The target is a CR-type domain-containing protein from a candidate division Zixibacteria bacterium.

Target sequence: MAMKIEIVERSGNAVVVECGSCRGTGESRHKRFCKACNGTGHVTLMCESEEIPIVSCSSCHGTGESQELVYCRACQGVGVVPAYGKYKIRKVERVD

Starting minibinder: NERKRVILMFLRFVQANMKRIPGSFVIRMNRVLRRYRKKGMYSKARLFLSRASTASLSELDRLIEEFAQ

Modelled complex:
């Protein structure tokens, strides 16, 4: 089966998605803290406009990793990206 | 829709409390919430987050252990 993309919420150009590298757990399968989502299991993709489809990252095929414990640079560990246009990843930022 | 609400409530909680809550607590809270979401226990997940929002750090530690049972 093709990988399923989990979209939690879409509000304007903001799309909340499940973090691919940790599969929403906030930690890798080796129980390391997931920096891609800062432990929350989700991130927000800030797209250029509304209704841009979300697709699997072609570089990591949705895993969020280029190799074990190495985040995919193309999607920064998220595993999904907007189908087109520029975007930014917004995650809960830790102080310090 | 209930699943989405719980996820968004958690993200808002972390955003509002990230200065005082260690990353380990975020992971532990997420683990509890994922379990409740998988079981369809959305009211308990919301109760957990409601109580977490007014908890001190020591209270939050205990709350996480209680809801993890």
């Amino acid at each position: 089966m093709a990988m399923k993309i989990e979209i939690v919420e879409r509000s304007g150009n903001a799309v909340v998605v499940e973090c691919g590298s940790c599969r929403g757990t906030g930690e890798s399968r080796h129980k390391r803290f997931c920096k891609a989502c800062n432990g929350t299991g989700h991130v927000t993709l800030m797209c250029e406009s509304e209704e841009i489809p979300i697709v699997s990252c072609s570089s990591c095929h949705g895993t969020g990793e280029s190799q074990e414990l190495v985040y995919c640079r193309a999607c920064q560990g998220v595993g999904v990206v907007p189908a087109y246009g520029k975007y930014k990843i917004r995650k809960v930022e830790r102080v310090d | 829709n209930e699943r989405k609400r719980v996820i968004l409530m958690f993200l808002r909680f972390v955003q509002a409390n990230m200065k005082r809550i260690p990353g380990s607590f975020v992971i532990r809270m997420n683990r509890v919430l994922r379990r409740y979401r998988k079981k369809g226990m959305y009211s308990k997940a919301r109760l957990f987050l409601s109580r977490a929002s007014t908890a001190s750090l020591s209270e939050l530690d205990r709350l996480i252990e209680e809801f993890a049972q």

All structures and outcomes here come from a computational model and have not been verified by experiment.

The first variant changed the binder's glutamine 15 to methionine and arginine 34 to glutamate, and predicted affinity decreased sharply. Position 15, in helix 1, grazed target Val92 either way. In helix 2, however, Arg34 had hydrogen-bonded to the backbone of target Arg23 and Gly24. Glutamate cannot donate such bonds and only brushed target Thr25, which probably explains the loss.

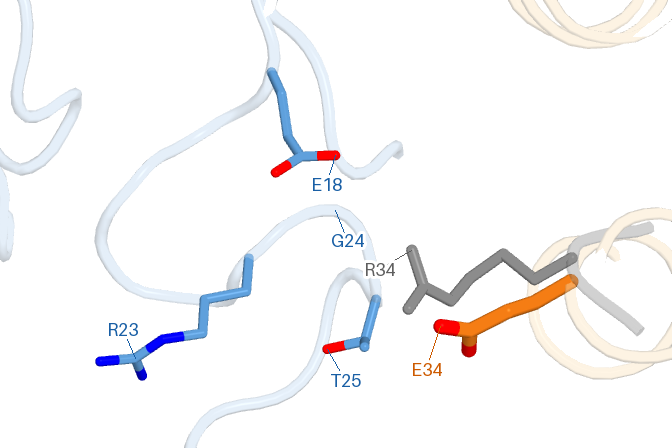
Arginine 34 to glutamate near target Arg23, Gly24 and Thr25, with the old side chain gray, the new one orange and target residues blue. These views use one predicted model apiece and draw its polar contacts as dashes; the text counts only contacts that most of the models share.

Changing lysine 4 to methionine, leucine 11 to glycine, valine 26 to leucine and isoleucine 27 to asparagine gave a variant that badly underperformed the starting design in silico. The model could not place it reliably. Leu11 had rested on target Thr40 and His42, and Ile27 on target Gly26, Glu27 and Phe33, so both helices may have lost useful nonpolar surface.

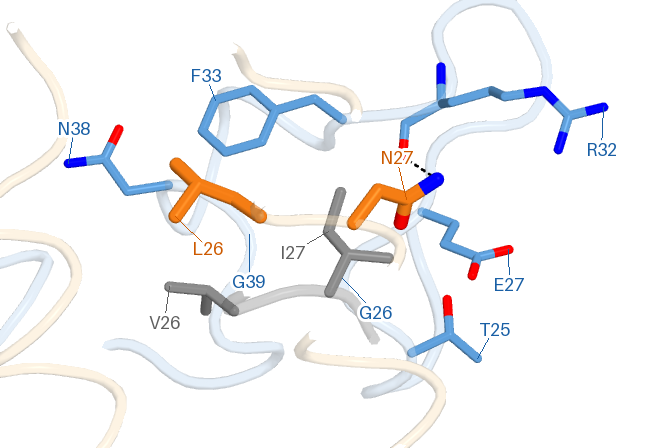
Isoleucine 27 to asparagine and valine 26 to leucine near target Gly26, Phe33 and Gly39.

With leucine 11 to threonine and isoleucine 27 to glutamate, the binder was predicted to bind far more weakly. No dependable complex emerged. Both substitutions made packing residues polar, and the new glutamate may also have been repelled by target Glu27.

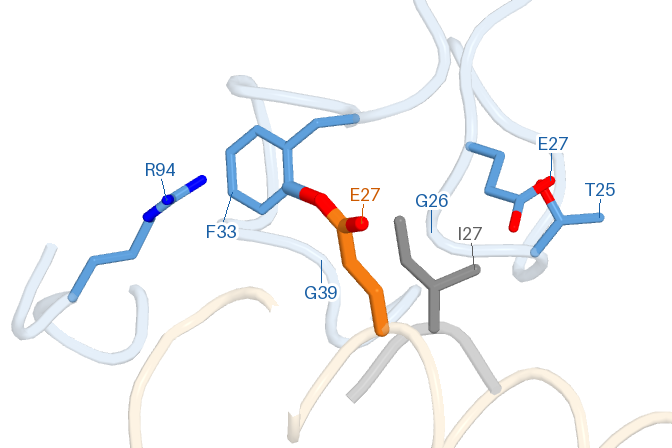
Isoleucine 27 to glutamate near target Glu27 and Phe33.

The next variant combined isoleucine 7 to leucine, methionine 18 to asparagine, isoleucine 27 to asparagine and arginine 34 to glutamate. Predicted affinity decreased steeply, and the binding geometry became uncertain. In helix 1, Ile7 had packed against target Val8 and His42, and Met18 against target Val92 and Glu93. Losing Arg34 was again a suspect, but the effects could not be separated.

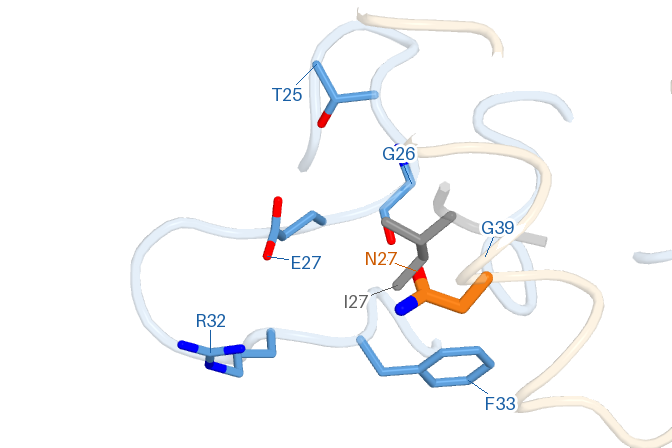
Isoleucine 27 to asparagine near target Gly26, Glu27 and Phe33.

Methionine 9 to leucine, leucine 11 to isoleucine, isoleucine 27 to alanine and leucine 57 to proline together left predicted affinity about the same. Positions 9 and 57, the latter in helix 4, made no lasting contact with the target. Ile11 and Ala27 touched it only lightly, suggesting that both sites could give up some packing while remaining nonpolar.

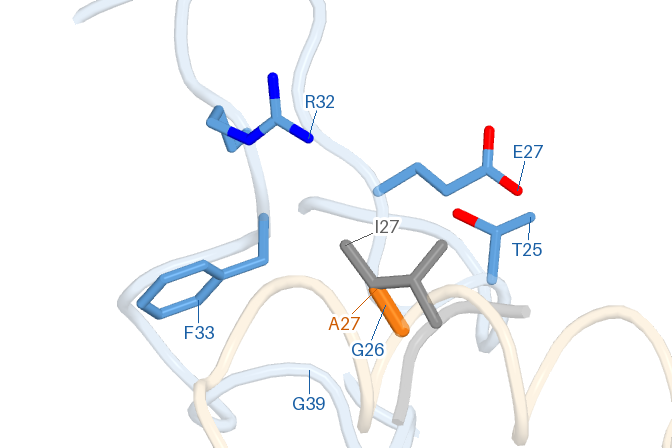
Isoleucine 27 to alanine near target Thr25, Gly26, Phe33 and Gly39.

A variant carrying isoleucine 7 to tryptophan and asparagine 30 to leucine underperformed heavily in silico and had no trustworthy placement. Tryptophan may have been too large for the spot against target Val8 and His42. Leucine, meanwhile, could not replace the hydrogen bonds from Asn30, in helix 2, to the backbone of target Gly24 and Thr25.

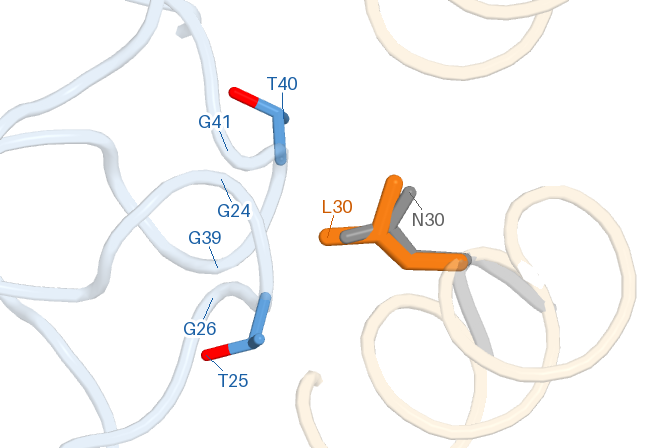
Asparagine 30 to leucine, laid onto the earlier design's pose, near target Gly24 and Thr25.

After glutamate 2 to proline, isoleucine 21 to phenylalanine, valine 26 to phenylalanine and isoleucine 27 to alanine, the binder was predicted to bind more weakly. Position 2 stayed clear of the target, while loop position 21 lost its backbone hydrogen bond to target Arg94. Val26 had packed on target Gly39 and Thr40, but Phe26 merely skimmed target Asn38 and Gly39. Since Ala27 had been tolerated before, the aromatic residues were the likelier culprits.

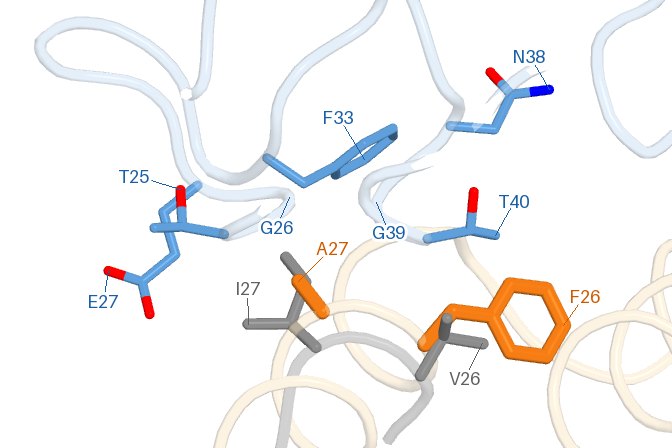
Isoleucine 27 to alanine and valine 26 to phenylalanine near target Phe33, Asn38, Gly39 and Thr40.

Arginine 3 to serine with lysine 4 to arginine performed on a par with the starting design in silico. Near the beginning of helix 1, Ser3 gave up a salt bridge to target Glu6, while Arg4 kept the packing on target Val8 and added a hydrogen bond to its backbone. Either the changes offset each other or the salt bridge mattered little.

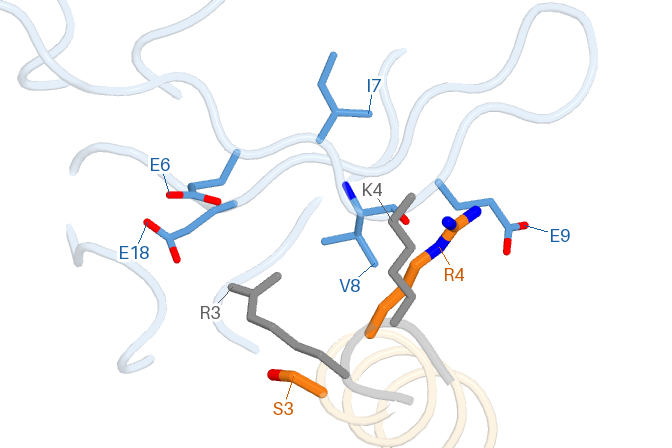
Lysine 4 to arginine and arginine 3 to serine near target Glu6 and Val8.

Next came arginine 3 to histidine and methionine 18 to phenylalanine. Predicted affinity increased, making this variant the current lead. The salt bridge to target Glu6 disappeared again, and Phe18 lay against target Glu93 and Arg94 instead of Val92 and Glu93. Binder Gln15 settled onto target Val92 and Lys4 hydrogen-bonded to the backbone of target Ile7, although Ile21 lost its bond to target Arg94. Helix 1 may have seated better overall, but neither substitution could be credited alone.

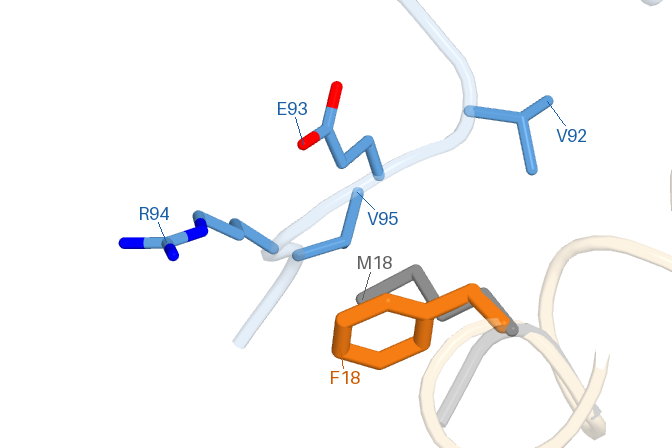
Methionine 18 to phenylalanine near target Val92, Glu93 and Arg94.

Isoleucine 7 to histidine, leucine 8 to methionine, valine 14 to isoleucine and isoleucine 27 to histidine produced a variant that greatly underperformed the current lead in silico. Its position on the target was unresolved. All of these residues had been packing, including Leu8 on target Val8 and Glu9, and Val14 on target Thr40 and Val92. Polar histidine rings plausibly suited the isoleucine sites poorly.

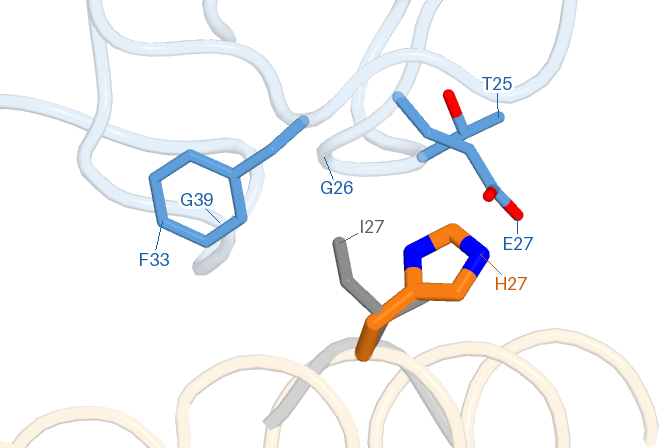
Isoleucine 27 to histidine, laid onto the earlier design's pose, near target Gly26, Glu27 and Phe33.

Predicted affinity decreased markedly with lysine 4 to leucine, glutamine 15 to threonine, phenylalanine 18 to tyrosine and arginine 34 to glutamate. Thr15 gained a hydrogen bond to the backbone of target Glu93, but Tyr18 hardly reached the target, and Leu4 kept its packing without the hydrogen bond. Glu34 again forfeited the bonds to target Arg23 and Gly24, reinforcing the inference that the arginine mattered.

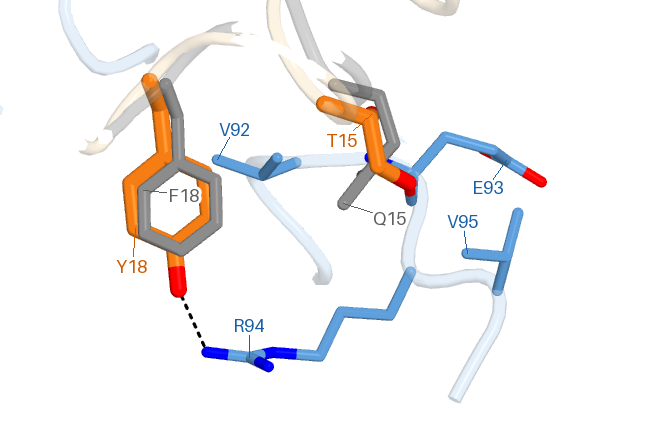
Glutamine 15 to threonine and phenylalanine 18 to tyrosine near target Val92, Glu93 and Arg94.

The pair isoleucine 7 to valine and valine 26 to alanine was predicted to bind much more weakly. Val7 still packed on target Val8 and His42, whereas Ala26 lost contact altogether and its neighbor Ile27 slipped off target Gly39. This pointed toward position 26, although a cost from the shorter Val7 remained possible.

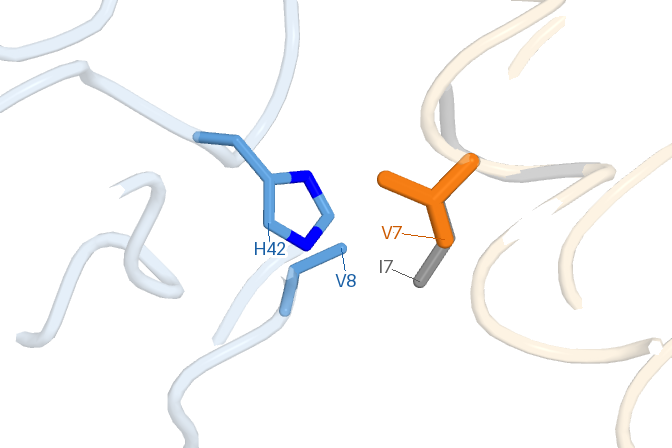
Isoleucine 7 to valine near target Val8 and His42.

Another variant introduced lysine 4 to histidine, leucine 11 to isoleucine, phenylalanine 18 to asparagine and isoleucine 21 to valine. It outperformed the current lead in silico and replaced it, retaining His3. His4 packed against target Glu6 and Val8, hydrogen-bonding to the former and to the backbone of the latter. Asn18 bonded to the backbone of target Glu93, and binder Lys19 regained contact with target Val95. Elsewhere packing thinned: Ile11 kept only target His42, Val26 left target Thr40, and Val21 just grazed target Arg94. New hydrogen bonds at both ends of helix 1 may have outweighed those losses, though Asn18 had not rescued an earlier variant.

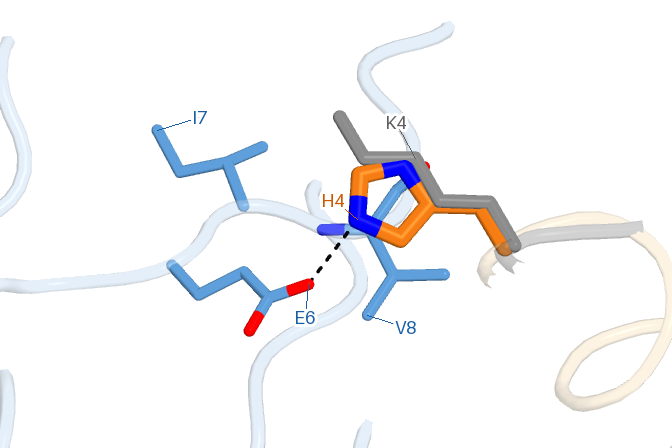
Lysine 4 to histidine near target Glu6, Ile7 and Val8.

Against this new lead, leucine 8 to phenylalanine, valine 14 to alanine, asparagine 18 to leucine and asparagine 30 to aspartate greatly decreased predicted affinity. The model found no convincing arrangement. Neither leucine nor aspartate can donate side-chain hydrogen bonds to the target's backbone as the asparagines could, and the packing at positions 8 and 14 may also have suffered.

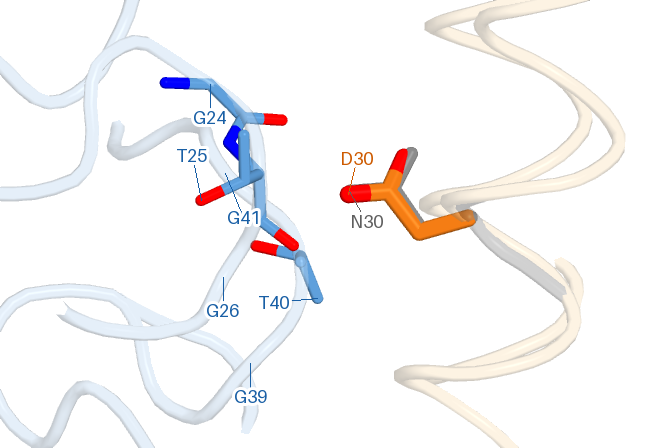
Asparagine 30 to aspartate, laid onto the earlier design's pose, near target Gly24 and Thr25.

The combination of isoleucine 7 to alanine, isoleucine 11 to phenylalanine, proline 22 to leucine and isoleucine 27 to glutamate underperformed severely in silico, without a reliable docking. Loop residue Pro22 had only brushed target Arg94. More probable causes were the resized residues facing target His42 and the negative charge beside target Glu27.

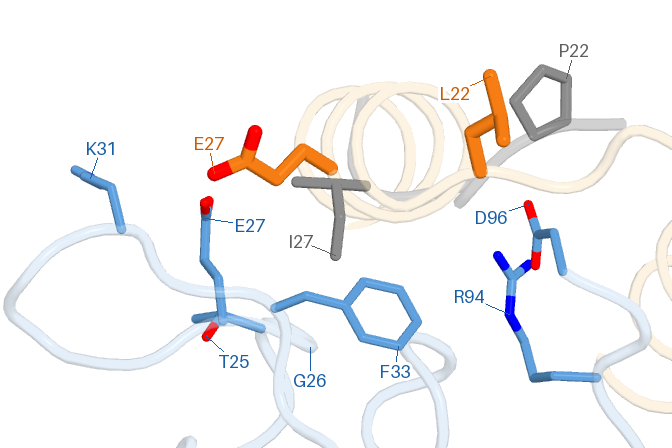
Isoleucine 27 to glutamate and proline 22 to leucine, laid onto the earlier design's pose, near target Glu27, Phe33 and Arg94.

With histidine 3 to threonine and valine 26 to glutamate, the binder was predicted to bind far more weakly, and its placement was uncertain. Position 3 had already accepted serine and histidine, so suspicion fell on Glu26, whose charge would be poorly accommodated against target Gly39.

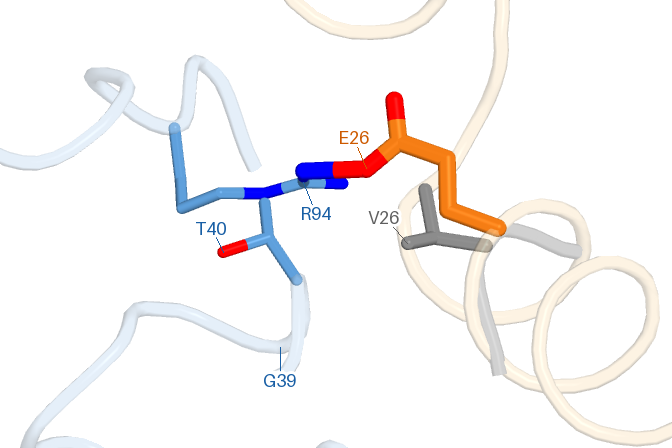
Valine 26 to glutamate near target Gly39 and Thr40.

Leucine 8 to tyrosine together with phenylalanine 10 to tyrosine caused a large decrease in predicted affinity, leaving no well-defined complex. In helix 1, Leu8 had fitted against target Val8, Glu9 and Val16, and Phe10 against target Thr40. Extra bulk or buried hydroxyl groups could have spoiled either fit.

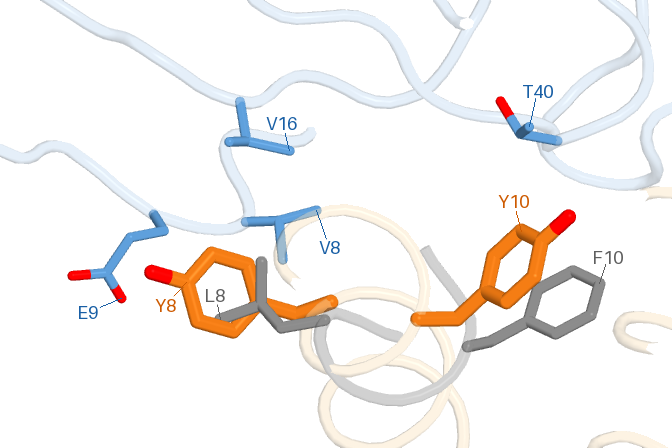
Leucine 8 to tyrosine and phenylalanine 10 to tyrosine near target Val8, Glu9, Val16 and Thr40.

The best design overall carried His3, His4, Ile11, Asn18 and Val21. It outperformed the starting design in silico, with a confidently modelled interface.

Final sequence: NEHHRVILMFIRFVQANNKRVPGSFVIRMNRVLRRYRKKGMYSKARLFLSRASTASLSELDRLIEEFAQ

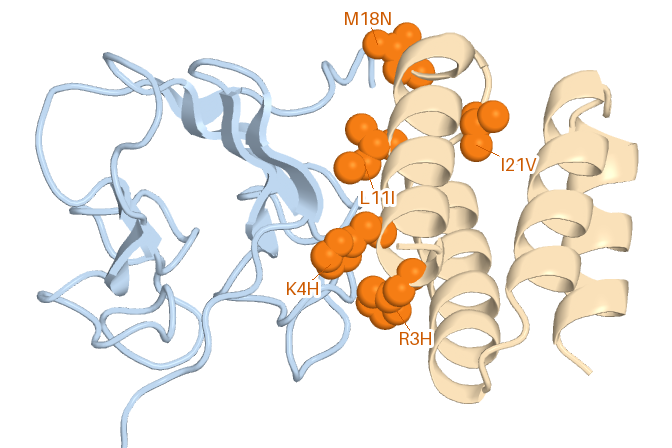
The final complex, with the target pale blue, the binder pale orange and side chains that differ from the start as orange spheres.

For this target, the predictions favored a nonpolar center flanked by hydrogen bonds, though substitutions always came in groups and individual roles remain inferences. On binder helix 1, they favored Ile7, Leu8, Phe10, Val14 and leucine or isoleucine at 11, covering target Val8, Val16, Thr40, His42 and Val92. His4 and Asn18 supplied hydrogen bonds at the ends, while Arg3 appeared dispensable. On helix 2, they favored valine at 26 against target Gly39, a nonpolar residue at 27, and the donors Asn30 and Arg34 facing the backbone of target Arg23 through Thr25. Binder Arg31, never varied, formed a salt bridge with target Glu27 despite lying near the like-charged target Lys31. The predictions argued against acidic residues at binder positions 26, 27, 30 and 34, against polar or much larger side chains in the nonpolar center, and against reshaping Ile7 or Val26 even modestly.